# Mutating a minibinder against a rice LRR protein

Our target was the At1g61320/AtMIF1 LRR domain-containing protein from Oryza, possibly just one domain of it: RSMNANIKASTIRLFDEKTLQNILTGIPSVLPHVETLYVEVHVKTQMSGFTQSPLKFTQLKCLTLEITFERGSFDRNSVFQLTCLFVAAPFLEDLYLDMYCSLNRCPLDLDDIVDQPHYHLKMVCIFGFCGNTGQVELAKCILRNALILEQMIIDPKGRYRLDGYFGRQEADEKLVPEDIDGVLTIL

We began with this 68-residue minibinder: MKSGSVFSFDGKFYVVLVTEEEESPVIWIRPFDSEEEAARAVRDHGGDTSPDTLAGRIARALKAAFEQ

The site combined a target strand, A9 to L14, its flanking loops, and a helical surface that included T19, N22, I23, G26 and V30. The binder's third strand paired with the target strand, while its second helix lay across the helical surface.

Every structure and outcome here was computed rather than measured, so real binding may differ. Each trial made one mutation in the best design so far, which I'll call the baseline.

## Trial 1: P25A

Let's talk about P25A, in the binder's third strand. It was predicted to help binding greatly. Alanine gave up proline's contacts with target S10, kept those with I7 and T11, and added a backbone hydrogen bond to A9. Nearby, binder E23 began pairing with the backbone of target K8 and A9 and resting against K8. Proline lacks a backbone NH, so replacing it probably let the strand pairing extend. This became the baseline.

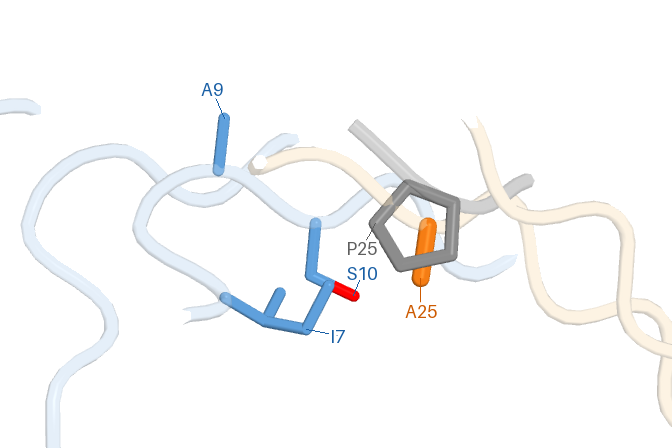
P25A is shown with the old side chain in gray, the new one in orange, and target I7, A9 and S10 in blue. In every panel, a dashed line is a polar contact in that particular model; the description keeps to bonds found in a majority of the models.

## Trial 2: I27D

All told, the I27D variant was predicted to bind far more weakly. This third-strand position kept its backbone bonds to target T11 and R13, but traded hydrophobic contact with I12 for a hydrogen bond to S10. That bond was probably poor compensation for burying a charge.

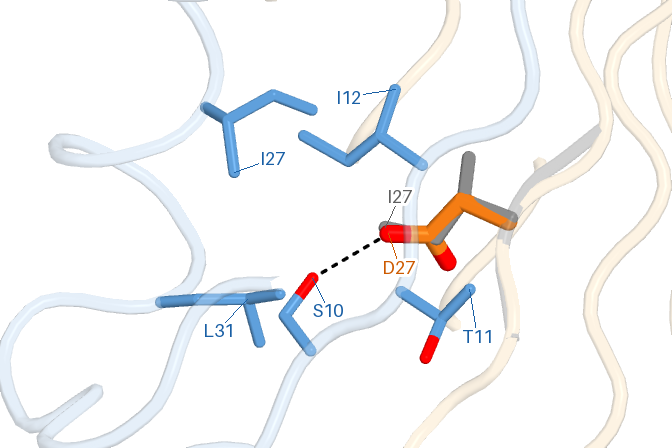
Binder I27D appears with target S10, T11, I12, I27 and L31.

## Trial 3: F66Y

The model suggested that F66Y, in the binder's second helix, left affinity lower than before. Phenylalanine had touched target T19 and N22; tyrosine stayed against N22 and hydrogen-bonded to T19. Fitting in the extra hydroxyl and taking it out of water may have cost more than the bond returned.

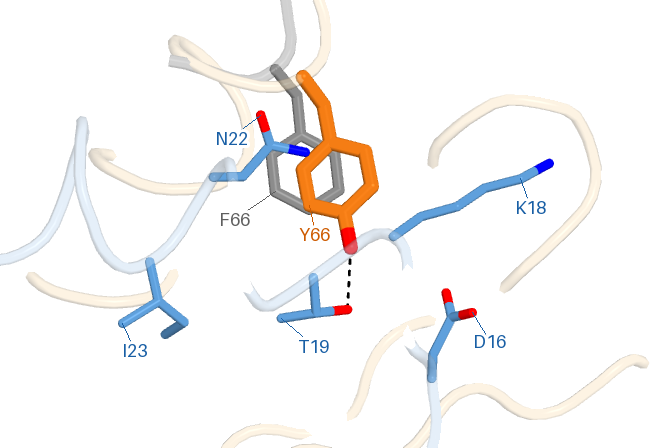
F66Y is drawn near target T19, N22 and I23.

## Trial 4: R30F

Now let's talk about R30F, in the binder's third strand. It hurt predicted binding. Both side chains lay against target F15, so the ring found no new partner. Farther away, binder E23 stopped resting against target K8, which may have mattered, though the local contacts offered no explanation.

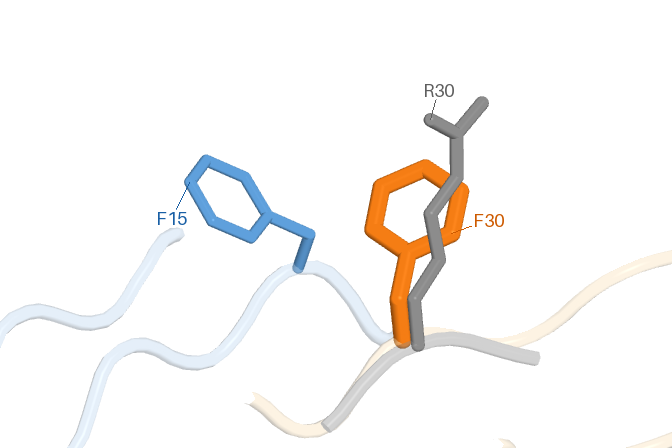
R30F sits beside target F15.

## Trial 5: A61I

Overall, the A61I variant bound far more weakly in the prediction. On the binder's second helix, alanine had only grazed target G26, S29 and V30, whereas isoleucine pressed against G26 and V30. The helices probably approached too closely here to accommodate a bulky, branched side chain.

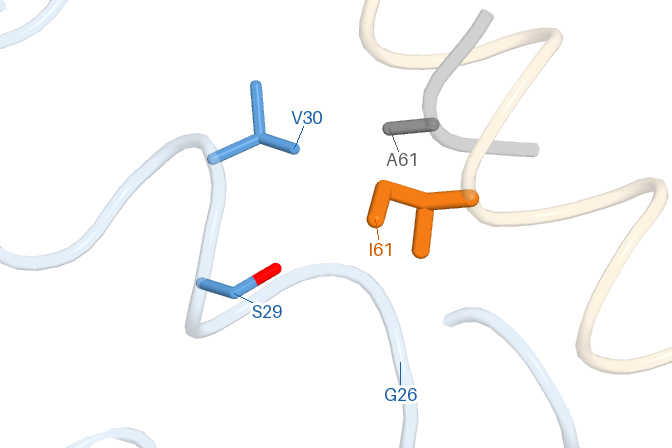
A61I is shown with target G26, S29 and V30.

## Trial 6: E23D

The model suggested that E23D lowered affinity. In the loop before the binder's third strand, aspartate preserved the backbone bonds to target K8 and A9 but no longer nestled against K8. Since the charge was unchanged, shorter reach was the likely cause.

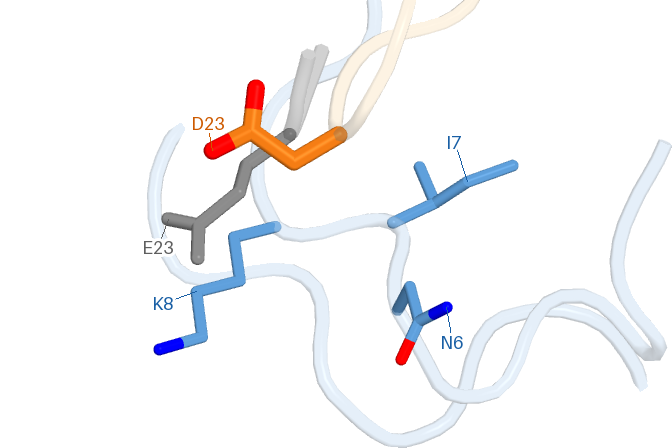
E23D appears alongside target N6, I7 and K8.

## Trial 7: I58Y

Let's turn to I58Y, in the binder's second helix. It was predicted to hurt binding badly. Isoleucine had fitted against target I27 and V30. Tyrosine kept V30, reached G26 and hydrogen-bonded to the backbone of I23, but lost target I27. A long ring with a polar tip seemed a poor match for this hydrophobic patch.

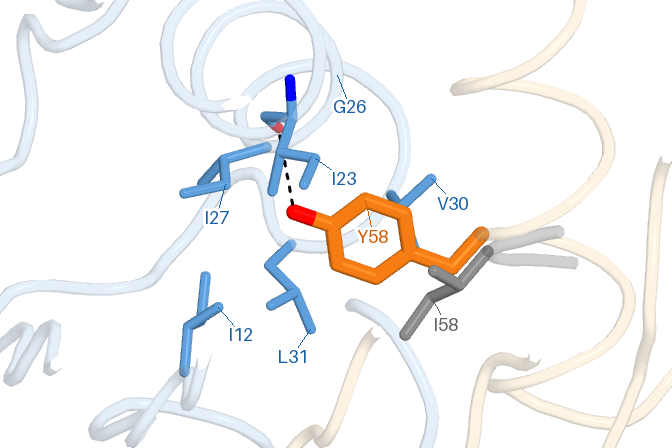
I58Y is drawn among target I23, G26, I27 and V30.

## Trial 8: F66M

All told, the F66M variant was expected to bind more strongly. Near the end of the binder's second helix, methionine kept contact with target N22 and let go of T19. The contacts alone did not explain the gain, but a flexible chain may have settled here more easily than either aromatic ring. The baseline now carried P25A and F66M.

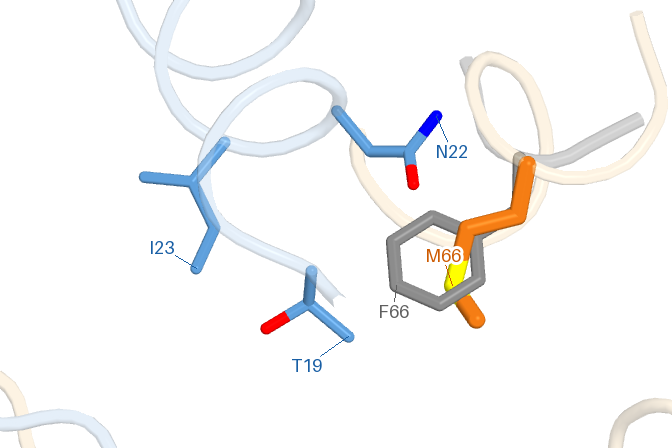
F66M is shown beside target T19, N22 and I23.

## Trial 9: L62R

The model suggested that L62R left affinity far lower. Leucine, on the binder's second helix, had rested against target N22 and I23. The variant could not be placed reliably on the target, so its contacts were unknown. Plausibly, a long, charged side chain was hard to accommodate beside I23.

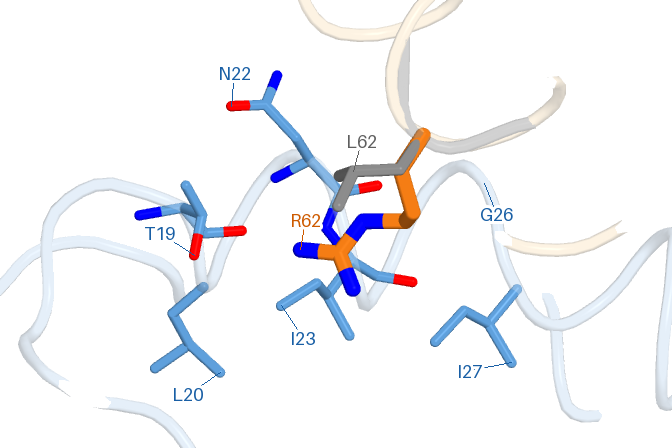
The L62R variant is laid onto the earlier design's pose, near target T19, N22, I23 and G26.

## Trial 10: R57Q

Let's consider R57Q, also in the binder's second helix. It made little difference to predicted binding. Glutamine retained the hydrogen bond to target N4 and the contact with V30, though it no longer lay closely along N4. The positive charge therefore seemed dispensable. The baseline kept arginine.

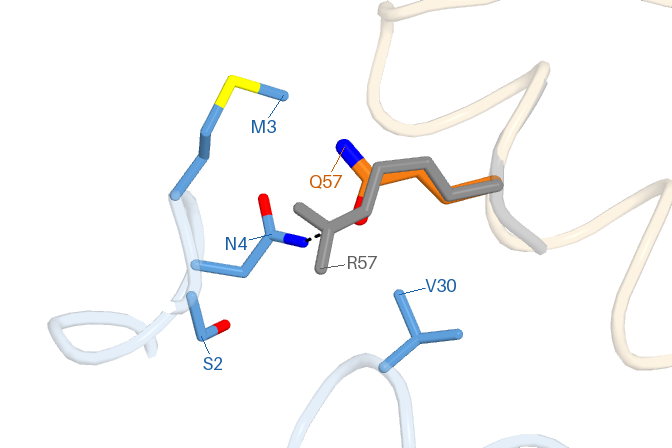
R57Q appears with target S2, M3, N4 and V30.

## Trial 11: S24T

On balance, the S24T variant was predicted to bind about as well as the baseline. At the start of the binder's third strand, serine had touched target A9, while threonine only brushed I7 and A9. Binder A25 gained a backbone hydrogen bond to target S10, so small changes may have cancelled out. Serine stayed.

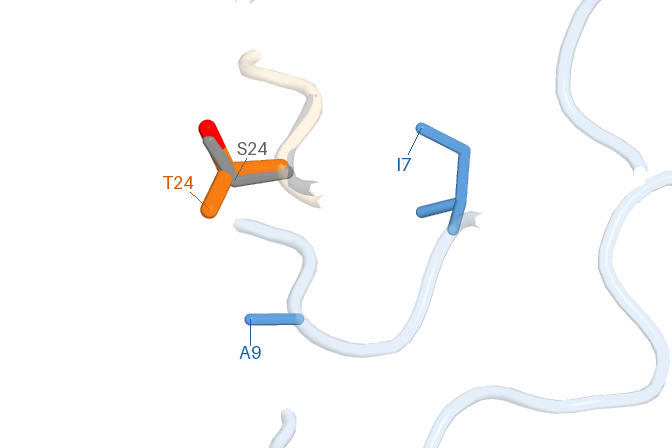
S24T is drawn next to target I7 and A9.

## Trial 12: E23Y

According to the model, E23Y left affinity lower than before. The binder loop kept its backbone bonds to target K8 and A9, but tyrosine leaned on N6 instead of K8. New contacts from binder W28 to target F15 and binder P31 to target D16 did not rescue it. As with aspartate, losing glutamate's fit against the lysine was a likely cost.

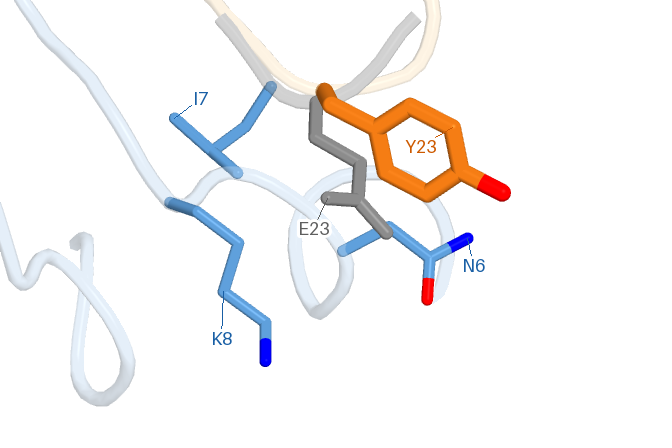
E23Y is shown near target N6, I7 and K8.

## Trial 13: I27V

Let's talk about I27V, in the binder's third strand. It was expected to hurt binding. Valine kept the backbone bonds to target T11 and R13 and still touched I12, while binder A25 gained a backbone bond to target S10. These contacts did not explain the loss; perhaps valine, one carbon smaller, filled the space less completely.

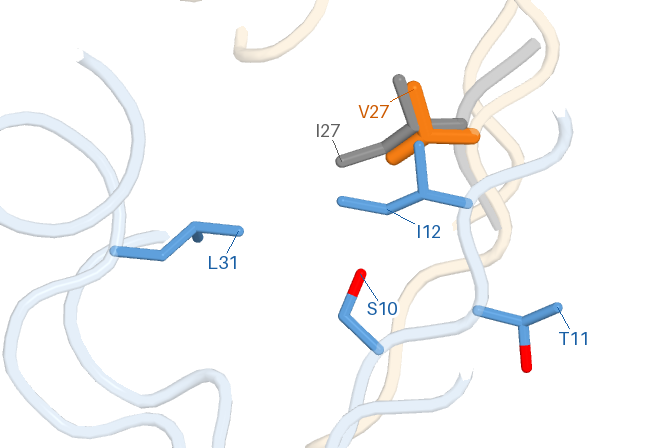
Binder I27V appears with target S10, T11, I12 and L31.

## Trial 14: E23D

All told, the E23D variant, this time made with F66M in place, was predicted to bind more weakly. Again the binder loop held its backbone bonds to target K8 and A9 while losing its close fit against K8. Seeing this on both baselines supported the idea that side-chain length mattered.

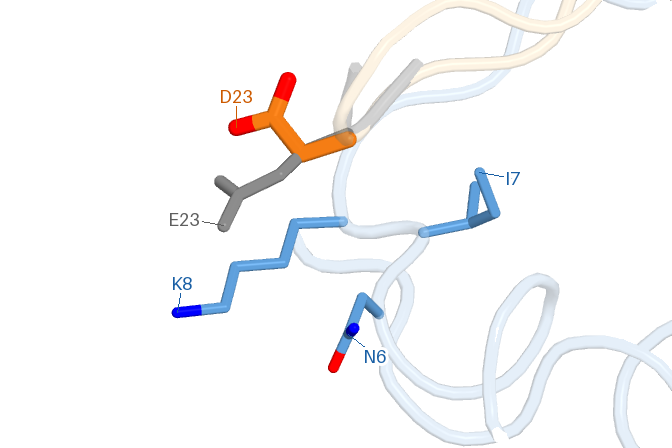
E23D is drawn with target N6, I7 and K8.

## Trial 15: L62Y

The model suggested that L62Y reduced affinity sharply. From the binder's second helix, tyrosine hydrogen-bonded to target D16 and N22 but lost leucine's contact with I23. Binder Y14, I29 and R57 also lost contact with target T19, I23 and V30, respectively, although binder A25 and W28 picked up target S10 and F15. The ring probably disturbed the surrounding fit, and like arginine it seemed too large and polar.

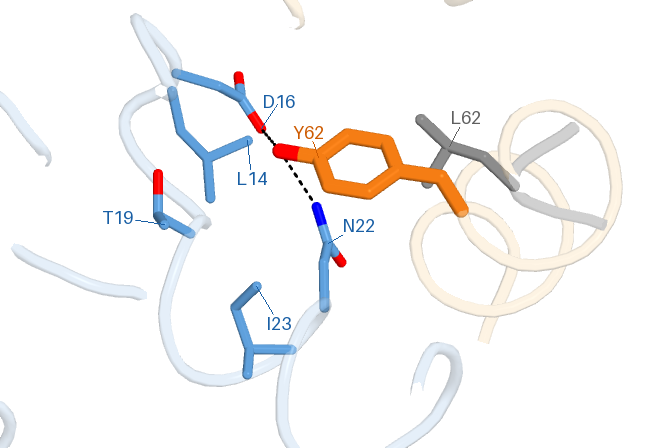
L62Y sits among target L14, D16, T19, N22 and I23.

## Trial 16: Y14Q

Let's look at Y14Q, in the binder's second strand. It weakened predicted binding. Tyrosine had lain against target T19, which glutamine scarcely reached. The broad ring probably covered that threonine in a way the slimmer, more polar chain could not.

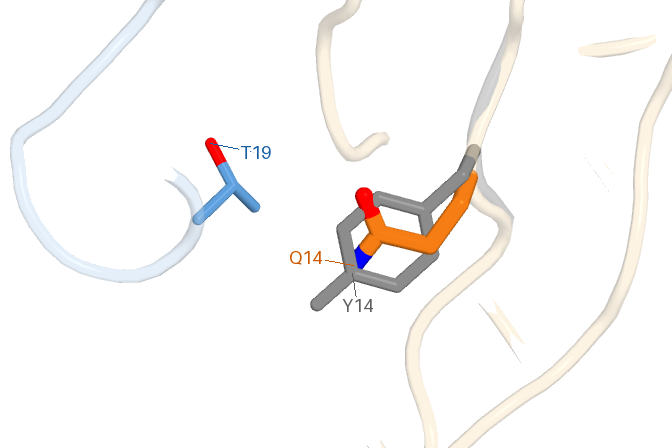
Y14Q is shown beside target T19.

## Trial 17: E22Q

Overall, the E22Q variant showed much the same computed binding. Glutamate and glutamine alike only skimmed target I7 from this binder loop, suggesting that the charge contributed little at the rim of the interface. The baseline kept glutamate.

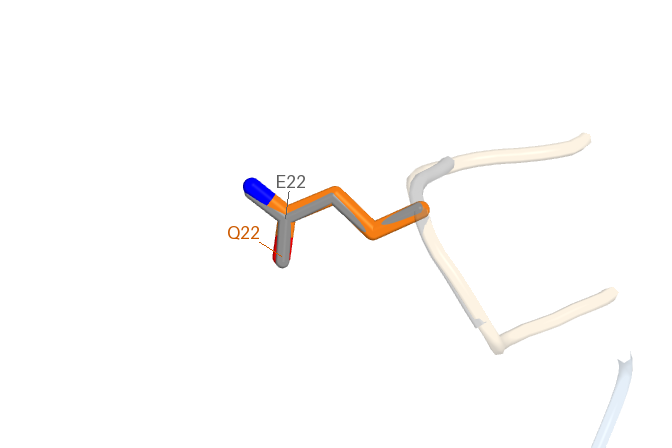
E22Q is shown with no target residue close enough to be drawn.

## Trial 18: E20F

The model suggested that E20F, in the binder's second strand, left affinity far lower. Phenylalanine settled against target I7, which glutamate had hardly touched, and binder W28 and P31 gained contacts with target F15 and D16. However, binder S24 lost target A9. The ring may have unsettled that end of the strand pairing, though the contacts did not explain so large a drop.

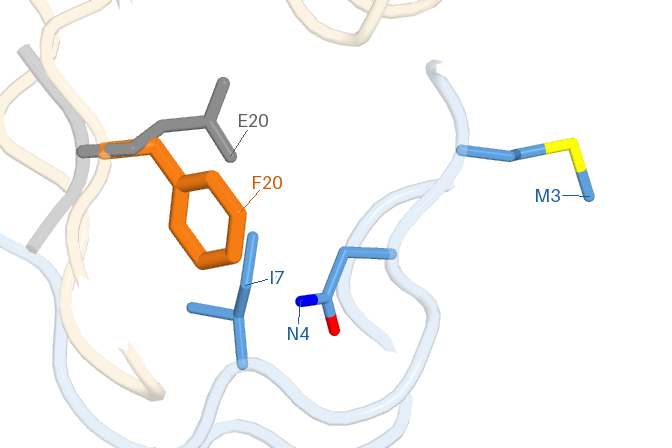
E20F appears near target M3, N4 and I7.

## The resulting design

The best design carried P25A and F66M, and it was predicted to bind far better than the starting one, with a confidently modelled interface.

Its sequence was: MKSGSVFSFDGKFYVVLVTEEEESAVIWIRPFDSEEEAARAVRDHGGDTSPDTLAGRIARALKAAMEQ

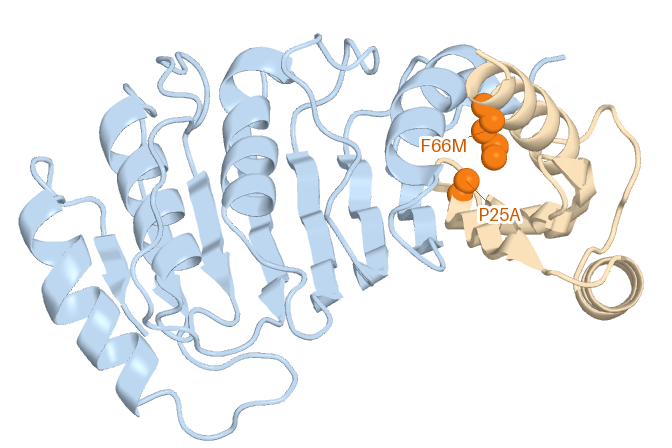
The whole final complex is shown with the target in pale blue, the binder in pale orange, and the P25A and F66M side chains as orange spheres.

## What this target wants from a binder

So what should you take away? First, the predictions favored extended backbone pairing, with binder positions 23, 25, 27 and 29 bonding along target K8 to F15. That meant alanine over proline at 25, and glutamate over aspartate or tyrosine at 23, probably for its reach to target K8. At 27, isoleucine suited target I12 better than a smaller or charged residue. Binder I29, which touched target L14 and I23, went untested.

Second, they favored closely fitting, nonpolar side chains on the binder's helix: isoleucine at 58 against target I27 and V30, a small alanine at 61, leucine at 62 against target N22 and I23, and flexible methionine at 66. On the binder's second strand, tyrosine at 14 was preferred beside target T19. Binder positions 22, 24 and 57 tolerated the polar replacements tried.

Finally, the predictions argued against charge at binder positions 27 and 62, added bulk at 61, and aromatic rings at 20, 30, 58 and 62. They favored preserving a snug hydrophobic fit over trading it for a new side-chain hydrogen bond.